# Editing a helical minibinder against a PTS EIIB protein

The target was a PTS EIIB type-4 domain-containing protein from Bacillota, possibly a single domain of it. EIIB domains transfer phosphate to sugars during bacterial sugar uptake.

Target sequence: MGIIVCRVDDRLIHGQVATSWIRGNNIEVVVVVDDRIAKDATQLSILKVAAPAEVKVYAQSVEKFTEKYKMGILDKYRTMLVFENVYAPLALVENGIPIKTLNLGGMRFKDGRKQITKALSVSEEEERAIHKLHELGVDLEHRQVMADNKVDVMTLL

Starting binder, 89 residues: SEEEEEERALAEIRFILRLYLRDLRKARRMRRDAERGDSDEPEDDQRFKYEMLMDDIEDLEDQLEERFRDAERRGDGSADALLRIYKAR

A model of the two together, with the target as the first chain:
Amino acid sequence: MGIIVCRVDDRLIHGQVATSWIRGNNIEVVVVVDDRIAKDATQLSILKVAAPAEVKVYAQSVEKFTEKYKMGILDKYRTMLVFENVYAPLALVENGIPIKTLNLGGMRFKDGRKQITKALSVSEEEERAIHKLHELGVDLEHRQVMADNKVDVMTLL
Amino acid sequence: SEEEEEERALAEIRFILRLYLRDLRKARRMRRDAERGDSDEPEDDQRFKYEMLMDDIEDLEDQLEERFRDAERRGDGSADALLRIYKAR
């Protein structure tokens, strides 16, 4: 089983995530991988309420997730990884975690980012991380919901 | 204001402490049940849940210790009752 979906969404878990990605892939476990969120009990409580009741939601630092993955305790579960940014998934790949495809689902415009699509904006630093992910063999796709056609992020940069 | 900031800091400590104590009690129950053989769950599910719970407990503990250090630096004594509860865990 293991890691089925990897998605970057700066809203983390919301209606489209629950309906399209979680239920559409029979996800059993969601792990938000983020060093800040792992240490934010309030935000984790909100995320647990946002997810479908049948799904277990956790937050972990990059280091702790790497340890748990290598222990094999996730092997039995259909797992979705959710990221607020592109840096956490890059760090996981550098640690040897097998991310085959990374969905850049939502990165909203803010100061320092250039808008690429309605739902995808990136800074120069984020673009460098995306190129590093690509160099490491990760397929980067852009679509908000599973029913949308995939767009190869590297053609948009 | 300073008074509003103190109240928010205390409310945050109370919230995190409540989650910590709840999770700690849950971990103790899970350990007792495993020692007695009192769980119908597959062993892999028990291991997964316990490992994730212990990470949560560690993260909550780190958060509490940081907030108690901040309260000590402020020197106002407002978190002392909560600190006693935490130390008695």

The target site included a hydrophobic patch (V29, Y58, I73, L74, Y77), several lysines (K64, K68, K76) and a stretch from A38 to T42. The binder met it mainly through helix 2, with F15 contributing from helix 1.

All structures and binding effects described here were computed, not measured. Each trial edited the best design so far, called the parent sequence, and was compared with it.

## Trial 1: L53→S, L64→R, D80→E, R84→A

Predicted affinity decreased sharply with these edits. None of the original residues, in binder helices 2 and 3, had steadily touched the target, yet the variant could not be placed reliably. Replacing leucines with polar residues may have destabilized the binder's own fold.

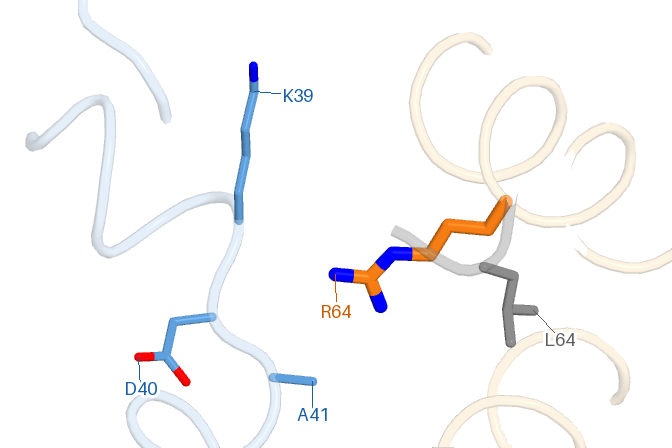
L64→R is overlaid on the parent complex near target K39, D40 and A41, with the old side chain gray, the new one orange and target residues blue. Each close-up shows one of several predicted models, with close polar atoms joined by dashes; the text counts only contacts that most of the models share.

## Trial 2: D44→Q, F48→Q, D56→K, Q63→L

This helix 2 variant was far less likely to bind, by the model. Binder F48 had rested on the hydrophobic patch, and Q63 had hydrogen-bonded to the backbone of target K39 and A41. No dependable complex emerged. Polar glutamine probably suited the patch poorly, and a leucine side chain cannot form hydrogen bonds.

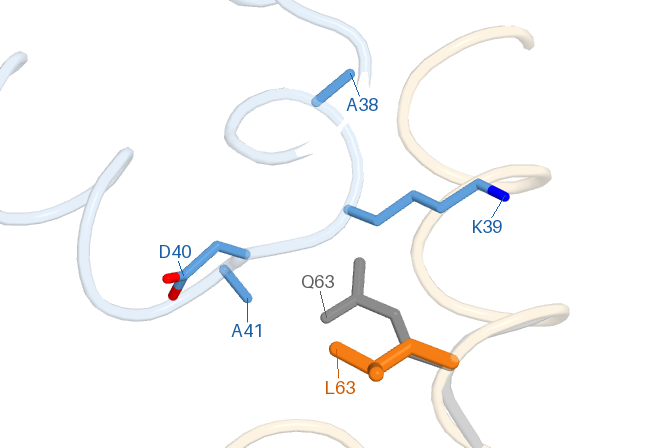
Q63→L is overlaid on the parent complex beside target A38 to A41.

## Trial 3: R47→F, F48→W

The aromatic pair was expected to hurt greatly. Binder R47 had hydrogen-bonded to the backbone of target M71, which a phenylalanine side chain cannot do. Tryptophan kept position 48 aromatic but may have been too bulky for the patch. The new geometry remained uncertain.

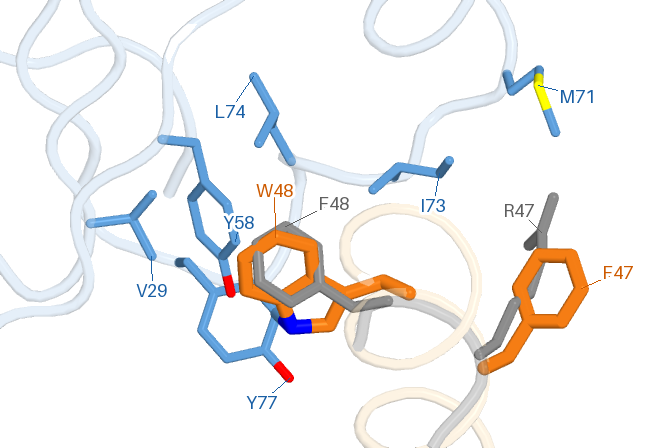
F48→W and R47→F appear with target V29, Y58, M71, I73, L74 and Y77.

## Trial 4: F48→W, E58→W

The double tryptophan variant underperformed badly in silico and had no reliable placement. Binder E58 had formed a salt bridge with target K64, requiring a charge that tryptophan lacks. F48→W was shared with trial 3, which cast suspicion on it without isolating its effect.

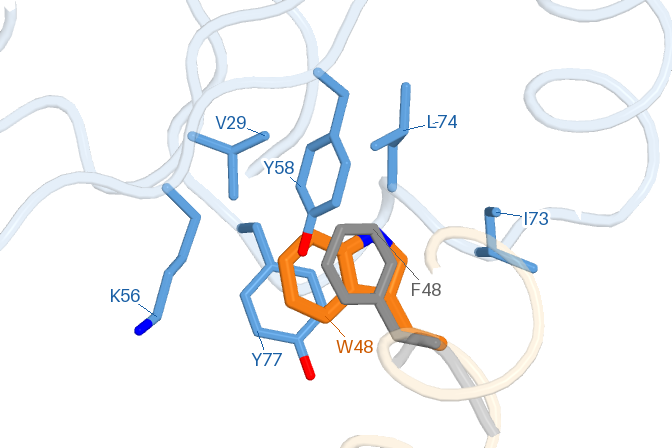
F48→W is shown among target V29, K56, Y58, I73, L74 and Y77.

## Trial 5: F15→Y, D44→E, E51→K, E58→D

These edits were predicted to diminish binding greatly. Binder position 15 traded packing against target A41 and T42 for a hydrogen bond to S45. Binder E44 leaned on target K76, while the shortened D58 only grazed target K64. Binder K51 still lay against target K68, M71 and I73, but its positive charge was probably unwelcome beside a lysine.

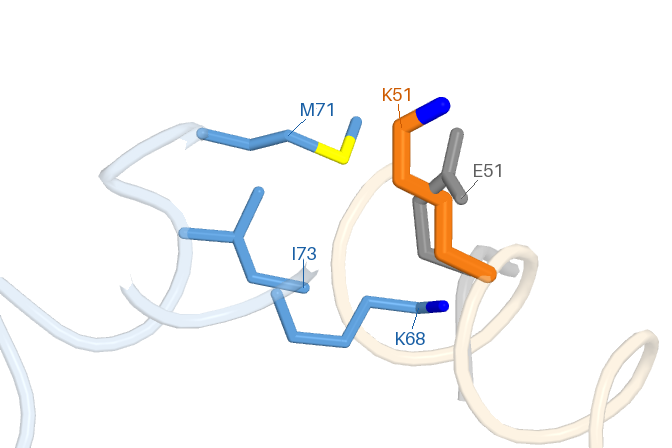
E51→K is shown with target K68, M71 and I73.

## Trial 6: R47→K, M52→D, D55→S, Q63→N

A large decrease in predicted affinity followed, with no clear binding arrangement. In mid-helix 2, binder M52 had lain against target Y58 and Q60, while D55 had hydrogen-bonded to target Q60 and paired with K68. Burying a charged aspartate in place of methionine was one plausible cost.

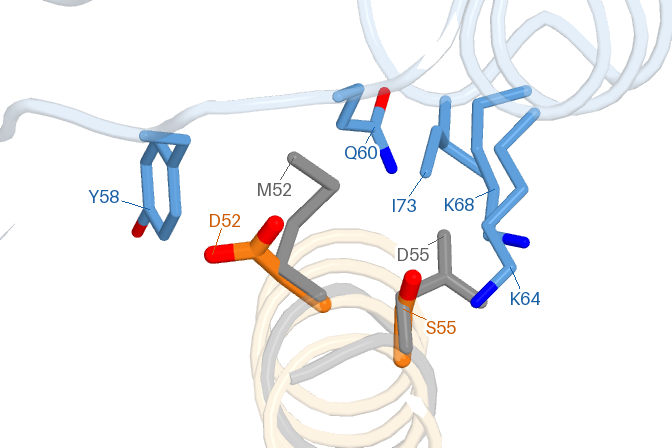
M52→D and D55→S are overlaid on the parent complex near target Y58, Q60, K64, K68 and I73.

## Trial 7: F15→W, I16→V, P42→T, E58→M

By the model, binding became much less likely. Binder F15 and, marginally, I16 had touched target A41, whereas loop residue P42 had no steady contact. The complex was too uncertain to interpret, but extra bulk at 15 or losing the charge opposite target K64 could have contributed.

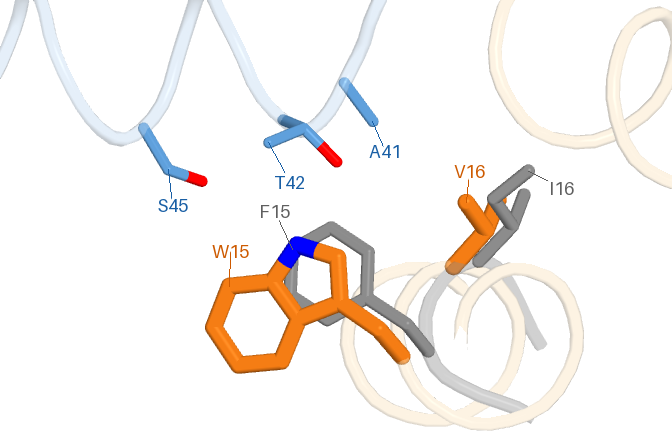
F15→W and I16→V appear beside target A41, T42 and S45.

## Trial 8: D45→R, F48→Y, D55→I, E58→L

This set was expected to hurt severely and gave no trustworthy complex. It removed the binder acids paired with target K76, K68 and K64, and added a hydroxyl to the ring facing the hydrophobic patch. Lost charge complementarity was a likely contributor.

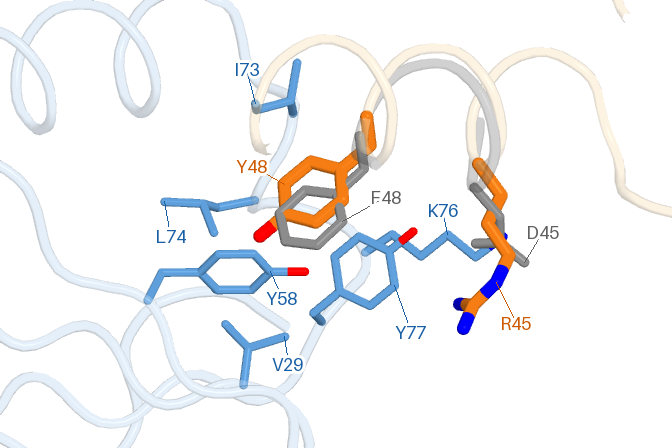
F48→Y and D45→R are overlaid on the parent complex near target V29, Y58, I73, L74, K76 and Y77.

## Trial 9: L10→A, L17→E, L53→A, Q63→G

The variant underperformed in silico. Glycine at binder position 63 gave up the hydrogen bonds to target K39 and A41. Binder D59 gained contact with target A38, and L60 replaced F15 against target A41. The edited leucines had no steady target contacts, so any cost from them may have arisen within the fold.

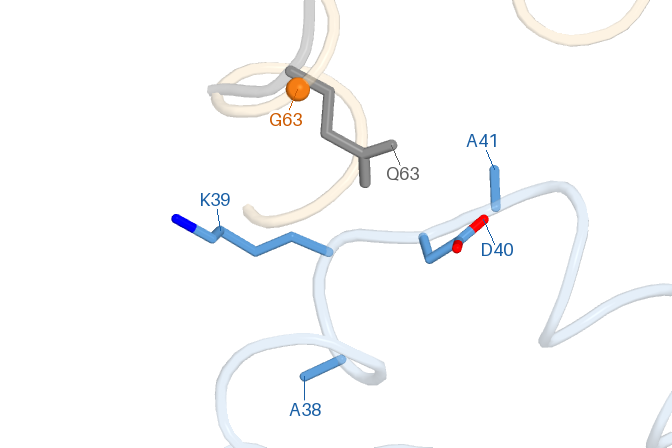
Q63→G is shown beside target A38 to A41.

## Trial 10: D44→Y, R47→K, E51→L, D55→I

Predicted affinity fell steeply, and the binder's position became uncertain. Binder E51 and D55 had both contacted target K68. Hydrophobic replacements might have suited that lysine's carbon chain, but offered nothing to its charged tip.

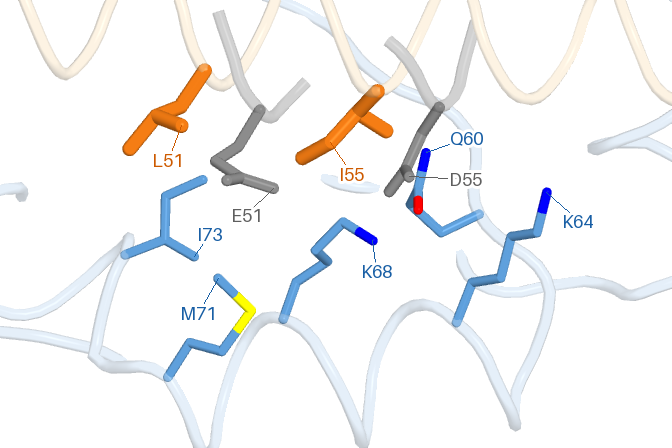
D55→I and E51→L appear with target Q60, K64, K68, M71 and I73.

## Trial 11: L19→S, L21→E, D55→G, Q63→G

Together, these edits were predicted to boost binding, and all entered the parent sequence. The helix 1 positions had little or no target contact. The glycines gave up the side-chain bonds of binder D55 and Q63, and D59 lost its salt bridge to target K64. In exchange, the backbones of binder E51 and M52 hydrogen-bonded to target K68 and Q60, respectively, and M52 also settled against K68.

Removing side chains may have let helix 2 sit closer, offsetting glycine's usual cost to helix stability. No single edit could be credited, and Q63→G had also appeared in the unfavorable trial 9.

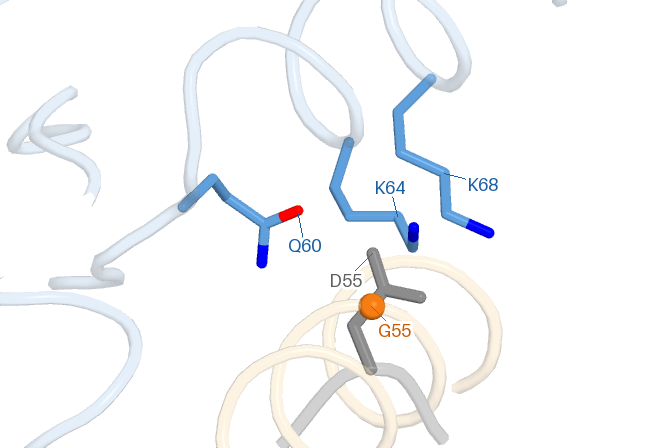
D55→G is shown with target Q60, K64 and K68.

## Trial 12: G55→D, G63→Q, E66→D, D76→N

This partial reversal underperformed heavily in silico. Binder D55 and Q63 recovered their earlier contacts, but the backbone hydrogen bonds of E51 and M52 disappeared, consistent with the idea of closer approach. Shortening binder E66 also removed its salt bridge to target K39, although D62 formed one instead. Loop position 76 stayed clear of the target. The reversals could not take sole blame.

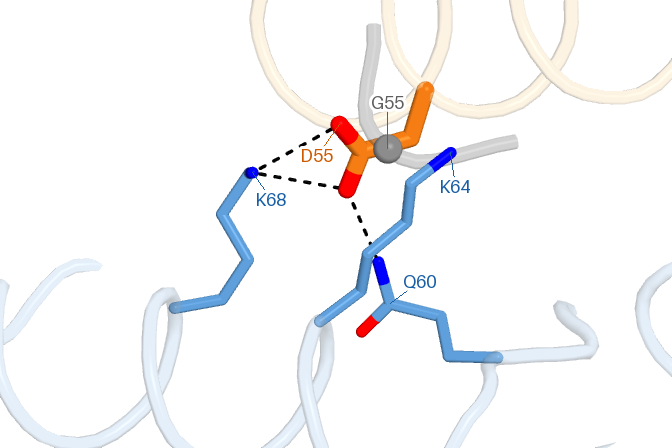
G55→D is shown with target Q60, K64 and K68.

## Trial 13: I16→V, F48→L, M52→K, G55→V

The model made this variant far less likely to bind and found no convincing placement. Binder F48 and M52 had both covered target Y58 and I73. Leucine offered less surface, lysine brought charge near target K68, and valine may have crowded the gap at binder position 55.

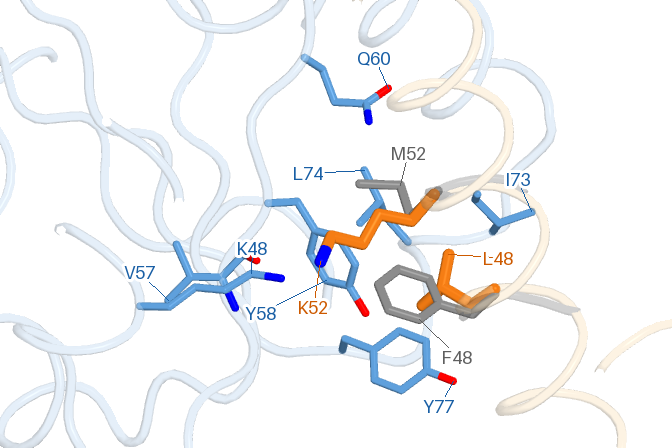
M52→K and F48→L are overlaid on the parent complex near target residues including Y58, Q60, I73 and Y77.

## Trial 14: E12→A, D45→P, G63→S, E66→A

These changes were predicted to diminish binding sharply, leaving the complex unresolved. Binder E12 had no steady contact, but D45 had bonded to target K76 and Y77, and E66 to target K39. Besides removing an acid, proline may have distorted helix 2.

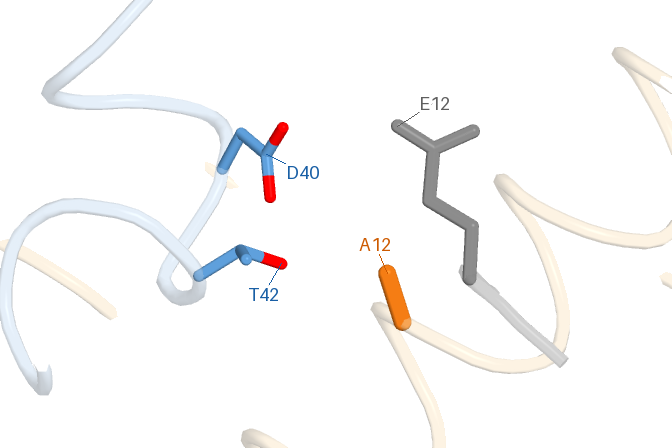
E12→A is overlaid on the parent complex near target D40 and T42.

## Trial 15: S19→I, D59→Y

The pair was expected to hurt substantially. Binder D59 had hydrogen-bonded to both the backbone and side chain of target S61. Tyrosine instead lay against target I37, D40 and A59, while binder I19 only brushed target S45. Despite new contacts elsewhere, binder E51 lost its backbone bond to target K68, suggesting that the helix had shifted.

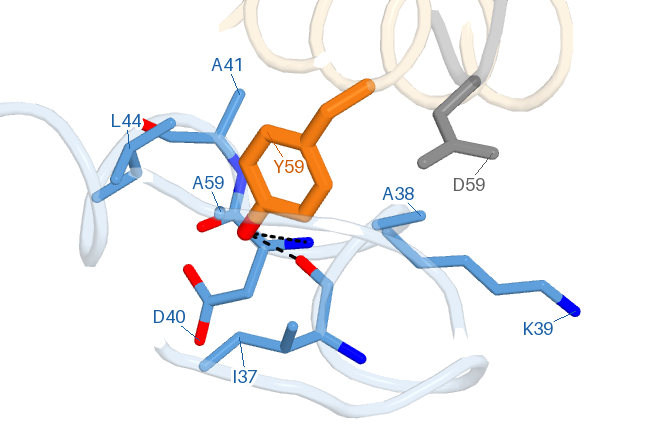
D59→Y appears with target I37 to A41, L44 and A59.

## Trial 16: D56→A, D62→E

Predicted affinity increased, and both edits joined the parent sequence. Binder D62 had merely rested against target K39. The longer glutamate added a salt bridge, despite approaching the negative target E63. Binder position 56 touched the target only lightly before and after. Better reach at 62, alanine's preference for helices, or both could explain the gain.

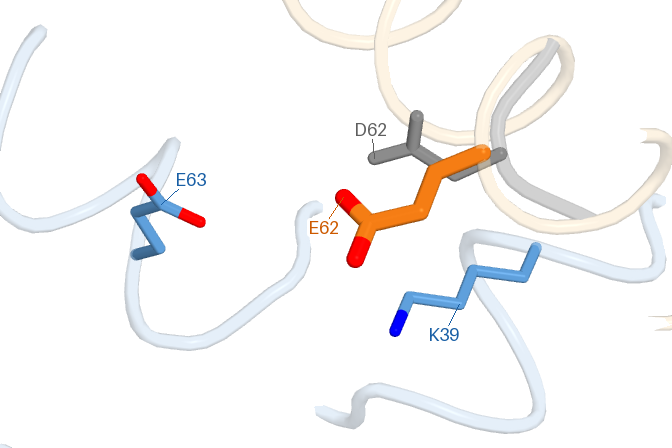
D62→E is shown with target K39 and E63.

## Trial 17: D44→M, E58→D, G63→D, R67→Y

In silico, this variant fell far below the parent sequence and lacked a dependable placement. Binder E58 and R67 had formed salt bridges with target K64 and D40, respectively. Aspartate may have been too short for the first, and tyrosine lacked the charge for the second.

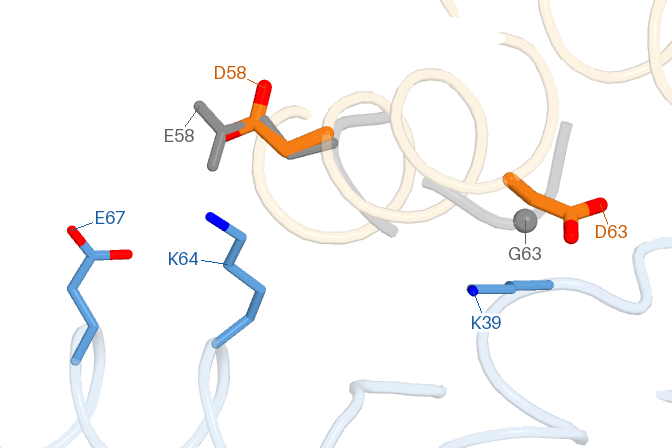
E58→D and G63→D appear with target K39, K64 and E67.

## Trial 18: R47→K, G55→E, L60→M, E62→P

Binding was predicted to weaken greatly, and no reliable arrangement emerged. Binder L60 had contacted target K39 and A41, and E62 had paired with K39. Proline removed that charge and probably disrupted helix 2, while glutamate at 55 may have blocked close approach.

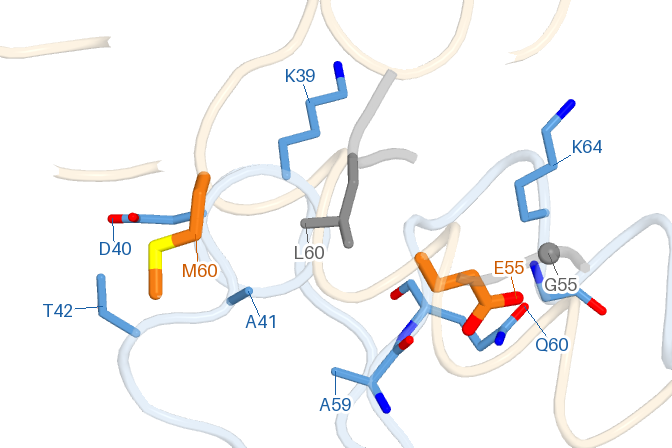
L60→M and G55→E are overlaid on the parent complex near target residues including K39, A41, Q60 and K64.

## The final design

The best design came from trial 16 and far outperformed the start in silico. It carried L19→S, L21→E, D55→G, D56→A, D62→E and Q63→G, and its interface was predicted with confidence.

Final sequence: SEEEEEERALAEIRFILRSYERDLRKARRMRRDAERGDSDEPEDDQRFKYEMLMGAIEDLEEGLEERFRDAERRGDGSADALLRIYKAR

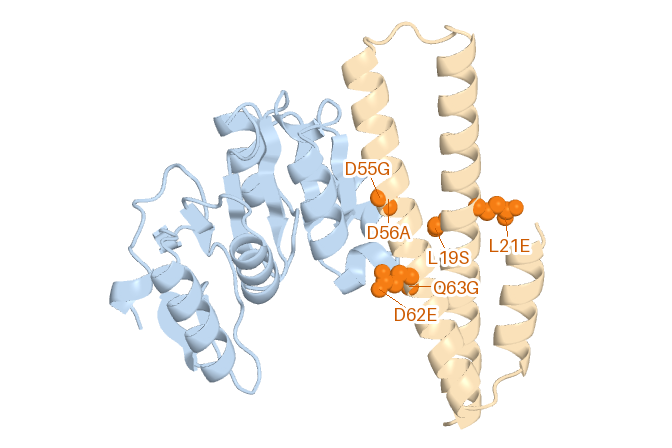
The final complex shows the target in pale blue and the binder in pale orange, with side chains changed from the start as orange spheres.

## What this target wants from a binder

The predictions favored a helix with a hydrophobic center: binder F48 on target V29, Y58, I73, L74 and Y77, with M52 alongside. Binder F15 and L60 added nonpolar contact around target A41. Glycines at binder positions 55 and 63 accompanied backbone hydrogen bonds to target Q60 and K68.

Around that center, the predictions favored acids facing the target's lysines: binder D45 with K76, E51 with K68, E58 with K64, and E62 and E66 with K39. Binder D59 supplied hydrogen bonds to target S61, and binder R67 paired with target D40.

The modelled outcomes argued against replacing F48, charging position 52, adding bulk at 55 or 59, removing lysine-facing acids, or putting proline in helix 2. Because edits always came in groups, each of these preferences remained an inference.